# An antibody Fv against a TfoX N-terminal domain

The starting design was an antibody Fv modelled against a TfoX N-terminal domain-containing protein from Actinomycetes. Its heavy-chain loops lay along a target helix, while its light chain met the loop that follows. All structures and binding effects described here were computed rather than measured.

Target sequence: MTARVAPDPAQAELLDRLRSALEDRHPREVRMFGGISFMIDGRMIAAARRHGELLLRIDPANSERLLGEPFAQPARMGPSRTMERSWIAVNPEGLTGQRLIEWLAQALSFHAAQASLREQHSPVEQ

Starting design, numbered sequentially along each chain: VH: EVQLVESGGGLVQPKGSLKLSCAASGFTFQYHSMNWVRQAPGKGLEWVARILSEIKNYVTYYADSVKDRFTISRDDSQSMLYLQMNNLKTEDTAMYYCVRKRWEYWGQGTSVTVSS VL: DIQMTQSPASLSASVGETVTITCRASGNIKNVLAWFQQKQGKSPQLLVYNGNTLGDGVPSRFSGSGSGTQYSLKINSLQPEDFGSYYCQHNYQFSSTFGGGTKLEIK

Heavy-chain Y31, H32, S33 and S53 hydrogen-bonded to target E13, D16, E23 and S20, respectively. Heavy-chain K56 and R102 formed salt bridges with target D24 and E29, and light-chain V32 and Y92 rested against target H26. Each variant was built on the running best and compared with it.

## The heavy chain along the helix

Heavy-chain Y31I with light-chain D56S was predicted to be severely damaging. The tyrosine had hydrogen-bonded to target E13 and lain across E13, D16 and R17, whereas the light-chain aspartate had no consistent contact. No reliable binding arrangement emerged. Isoleucine lacks both ring and hydroxyl, making it the likelier cause, although the mutations were not separated.

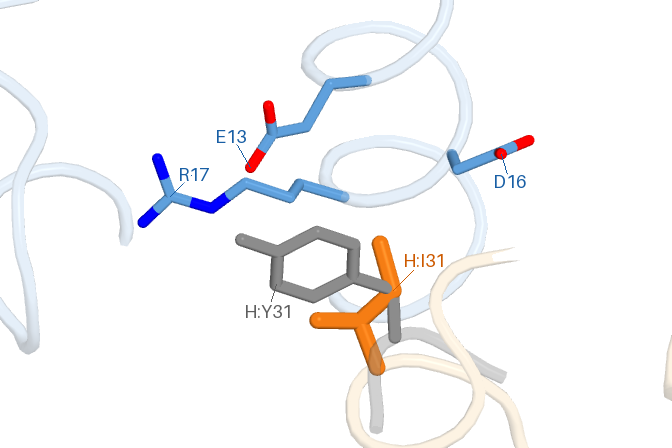
Heavy-chain Y31I beside target E13, D16 and R17, with the old side chain gray, the new one orange and target residues blue. These views use one predicted model apiece and draw its polar contacts as dashes; the description keeps to bonds found in a majority of the models.

Combining heavy-chain I55F and R102Y was predicted to diminish binding sharply. The isoleucine had nestled against target S20, A21, L100 and I101, and the arginine had paired with target E29 despite lying near the positive R19. The variant could not be placed with confidence. A bulkier ring may have crowded the hydrophobic patch, and tyrosine cannot maintain a salt bridge.

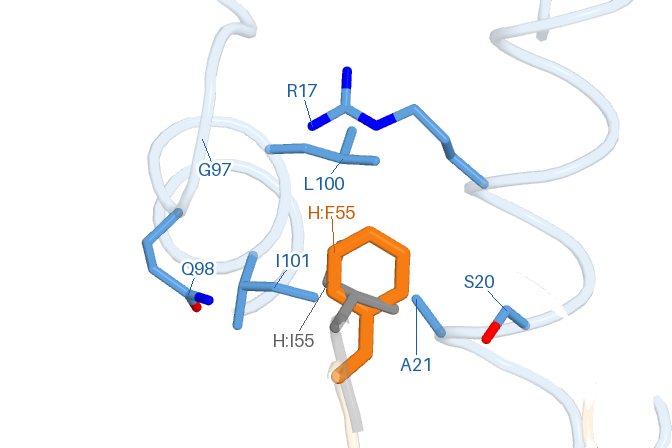
Heavy-chain I55F among target R17, S20, A21, L100 and I101.

Heavy-chain H32R and K56I together were also predicted to be very damaging. The histidine had hydrogen-bonded to target D16, while the lysine had engaged both the backbone of target A21 and the carboxylate of D24. Isoleucine can make neither polar interaction, which may explain why no dependable complex was found.

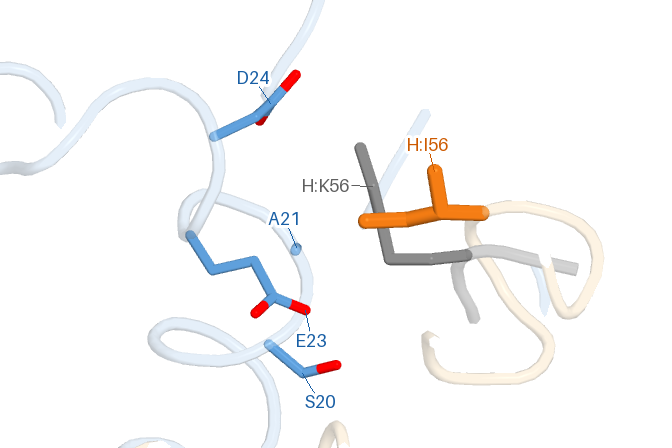
Heavy-chain K56I near target S20, A21, E23 and D24, with the variant superimposed on the earlier pose.

For heavy-chain K56N with light-chain Q93K, the prediction was a large loss of binding. The placement was again uncertain. Asparagine is polar but short and neutral, so it could not reproduce the salt bridge to target D24. The light-chain glutamine had bonded to target H26 through its backbone, which lysine could in principle also do.

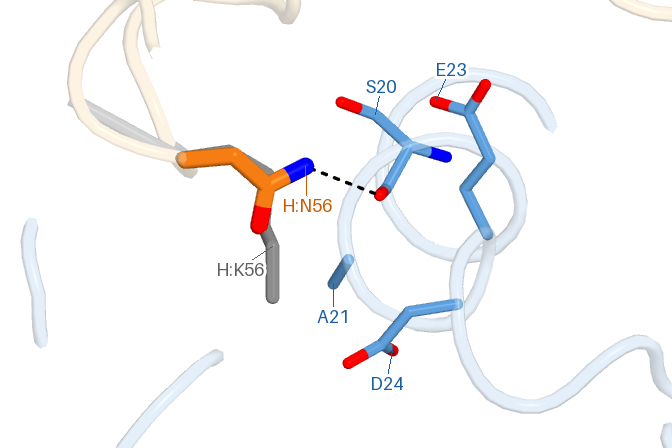
Heavy-chain K56N near target S20, A21, E23 and D24.

Heavy-chain Y31R, paired with light-chain N91S, was predicted to diminish binding greatly. The asparagine had only grazed target H26, so suspicion fell on losing the tyrosine. Arginine might seem suited to the acidic target E13 and D16, but it would also approach target R17 and offers no aromatic ring. No convincing complex resulted, and the starting design remained the running best.

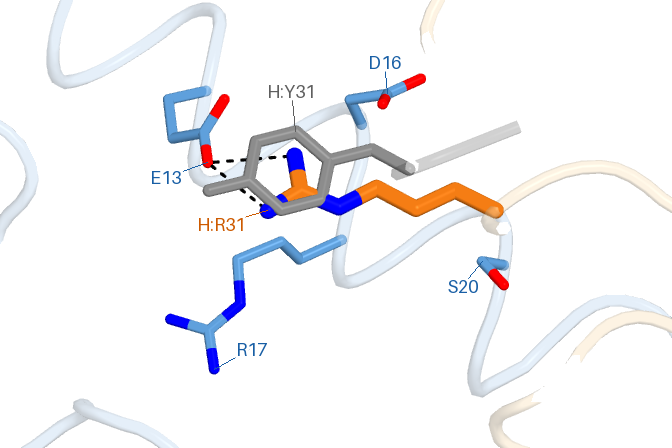
Heavy-chain Y31R beside target E13, D16, R17 and S20.

## The light-chain loops and their heavy-chain neighbours

Light-chain N52D and S95P were predicted to boost binding, and both were carried forward. Neither original residue had a persistent target contact. The new aspartate formed a salt bridge with target R28, and the backbone hydrogen bond to target H26 passed from light-chain Q93 to Y92. Proline made no lasting contact itself but may have stiffened its loop. Either mutation could have contributed.

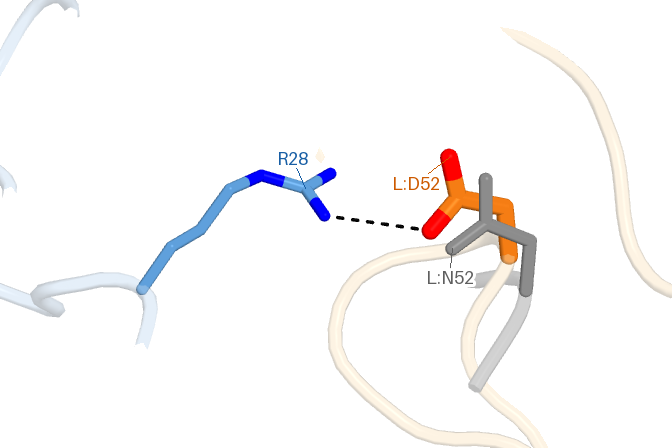
Light-chain N52D beside target R28.

Heavy-chain Y31W with S53Q was predicted to be highly damaging. These replaced the hydrogen-bond partners of target E13 and S20 with larger side chains, and no trustworthy arrangement remained. Tryptophan is aromatic but lacks tyrosine's hydroxyl, while glutamine may have been too long to fit against the helix.

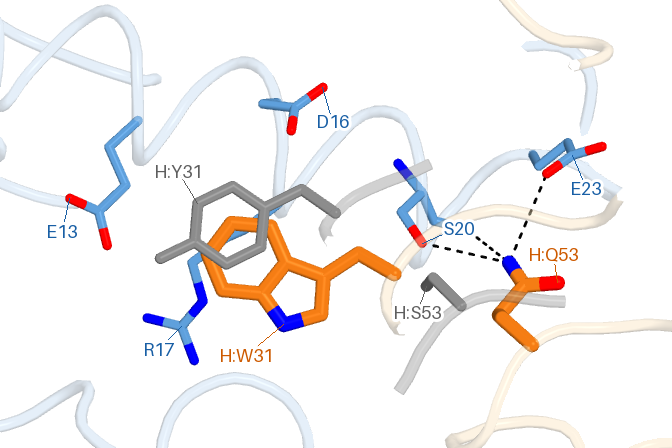
Heavy-chain Y31W and S53Q with target E13, D16, R17, S20 and E23.

The combination of heavy-chain K101D and light-chain V32L was predicted to be advantageous and became the running best. Leucine kept the valine's contact with target H26, perhaps filling the space better. However, the lysine had rested against target E23, and aspartate now set one negative charge near another. Heavy-chain H32 also loosened from target D16, and light-chain N50 and D52 lost their bonds to target R28. The contacts did not explain the gain.

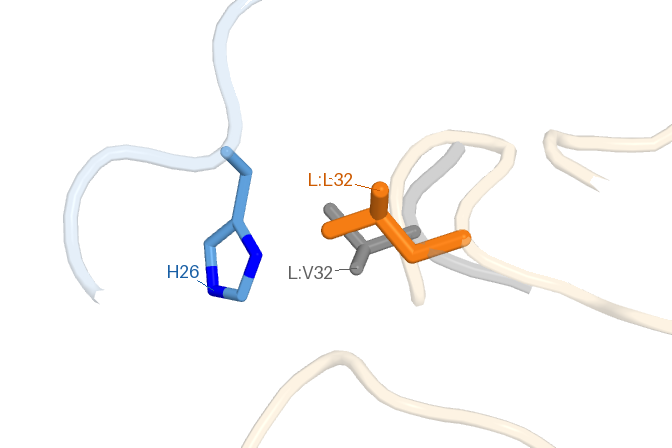
Light-chain V32L beside target H26.

Introducing phenylalanine through both heavy-chain H32F and light-chain L32F was predicted to diminish binding substantially. The histidine had only brushed target D16, whereas its replacement lay against E13, D16 and R17. The light-chain ring reached target D24 as well as H26. These broader contacts belonged to a different pose, suggesting that the original arrangement could not accommodate one or both rings.

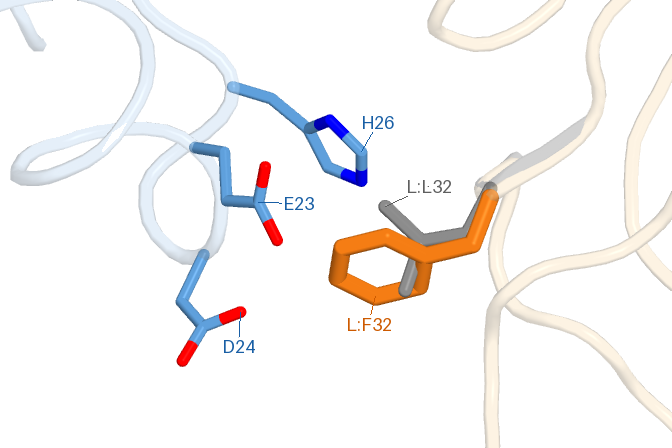
Light-chain L32F near target E23, D24 and H26, with the earlier binder superimposed on the new pose.

Heavy-chain R50Y with light-chain L32F was predicted to be strongly damaging. In the running best, the arginine formed a salt bridge with target E23 and the leucine lay against target H26. The variant had no credible placement. Loss of the charge pair, excess bulk beside the histidine, or both could have been responsible.

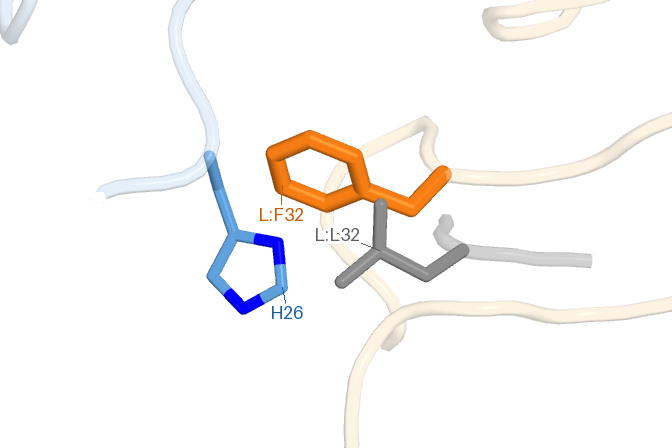
Light-chain L32F beside target H26.

## Around target S20 and E23

Heavy-chain S53A and D101Q were predicted to boost binding and were both retained. Alanine gave up the serine's hydrogen bond to target S20, leaving only a faint contact. Glutamine removed the negative charge near target E23, hydrogen-bonded to the backbone of target R19 and settled against S20. Heavy-chain H32 also regained close contact with target D16. Relieving repulsion while adding a backbone bond plausibly outweighed the lost hydroxyl, though neither mutation was tested alone.

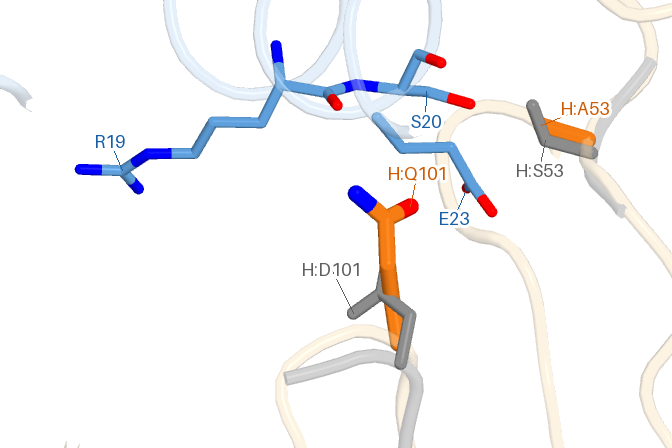
Heavy-chain D101Q and S53A with target R19, S20 and E23.

Binding was predicted to diminish steeply with heavy-chain S33A and R50N. Both original residues had held target E23, the serine by a hydrogen bond and the arginine by a salt bridge. Removing hydroxyl and charge together probably left that carboxylate poorly satisfied, and the complex could not be modelled reliably.

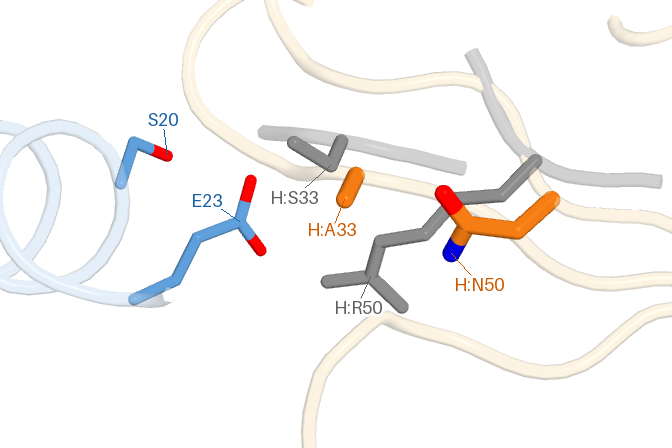
Heavy-chain S33A and R50N near target S20 and E23.

## The flanks and centre of the site

Heavy-chain Y31D with light-chain N50Y was predicted to be damaging, though less drastically. The aspartate still touched target R17 and bonded through its backbone to target S20, but it lost the hydrogen bond to E13 and brought negative charge near E13 and D16. Light-chain N50 had regained its backbone bond to target R28; tyrosine instead lay against R28 and bonded to the backbone of target P27. Heavy-chain Q101 also gained a hydrogen bond to target S20. Repulsion and the missing heavy-chain ring may have outweighed these additions.

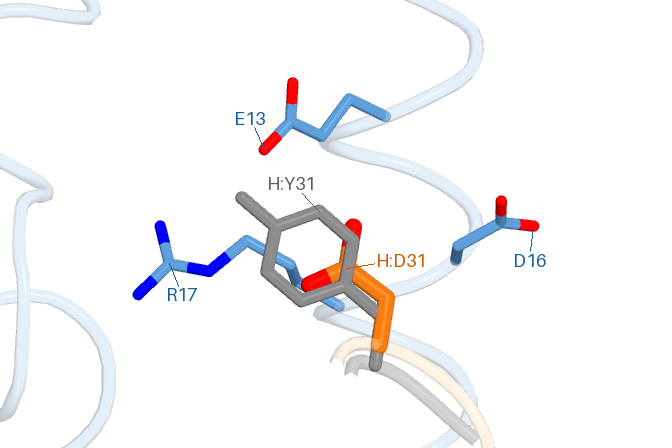
Heavy-chain Y31D beside target E13, D16 and R17.

Heavy-chain K56Y and Q101E were predicted to be severely damaging, and no dependable complex emerged. Tyrosine removed the charge that had paired with target D24. Glutamate lacked the amide that had bonded to the backbone of target R19. Because aspartate at heavy-chain position 101 had appeared in an improved variant, negative charge there seemed an insufficient explanation, leaving the lysine's loss a likely contributor.

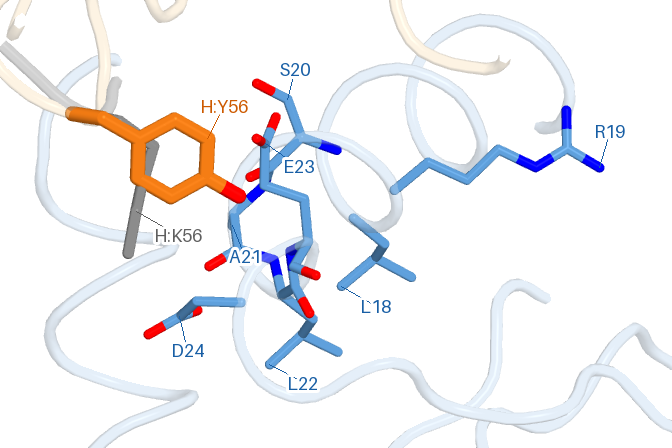
Heavy-chain K56Y near target R19, S20, A21, E23 and D24, with the variant superimposed on the earlier pose.

## What the target asks of a binder

The best design overall carried heavy-chain S53A and K101Q with light-chain V32L, N52D and S95P. It was predicted to bind far better than the starting design, with a confidently modelled interface.

Final design: VH: EVQLVESGGGLVQPKGSLKLSCAASGFTFQYHSMNWVRQAPGKGLEWVARILAEIKNYVTYYADSVKDRFTISRDDSQSMLYLQMNNLKTEDTAMYYCVRQRWEYWGQGTSVTVSS VL: DIQMTQSPASLSASVGETVTITCRASGNIKNLLAWFQQKQGKSPQLLVYNGDTLGDGVPSRFSGSGSGTQYSLKINSLQPEDFGSYYCQHNYQFPSTFGGGTKLEIK

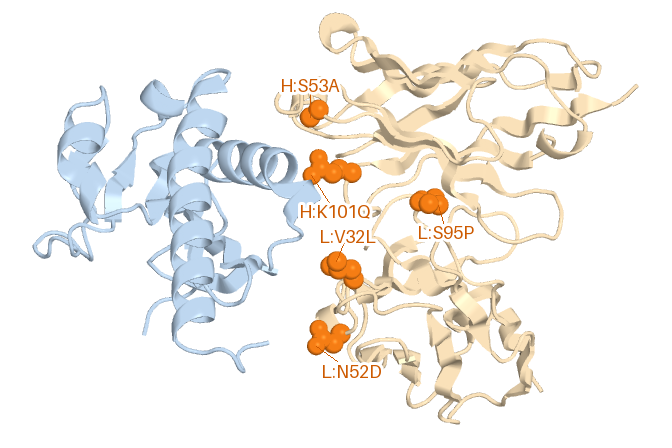
The final complex, with the target pale blue, the binder pale orange and side chains differing from the start shown as orange spheres.

Because mutations came in pairs, individual preferences remain inferences. On the heavy chain, the predictions favor Y31 across target E13, D16 and R17, H32 bonded to target D16, and aliphatic I55 against target A21, L100 and I101. They favor positive side chains at heavy-chain positions 50, 56 and 102, facing target E23, D24 and E29, with S33 also holding E23. A small residue at heavy-chain position 53 and a neutral amide at 101 suit the stretch around target R19 and S20.

On the light chain, the predictions favor leucine at position 32 against target H26, supported by backbone bonds from Y92 to target H26 and from N50 to target R28. Light-chain D52 and P95 were retained, but neither had a steady target contact in the final model. The changes to avoid are replacing heavy-chain Y31, removing the charges that meet the target's acidic residues, and putting aromatic bulk at heavy-chain position 55 or position 32 of either chain.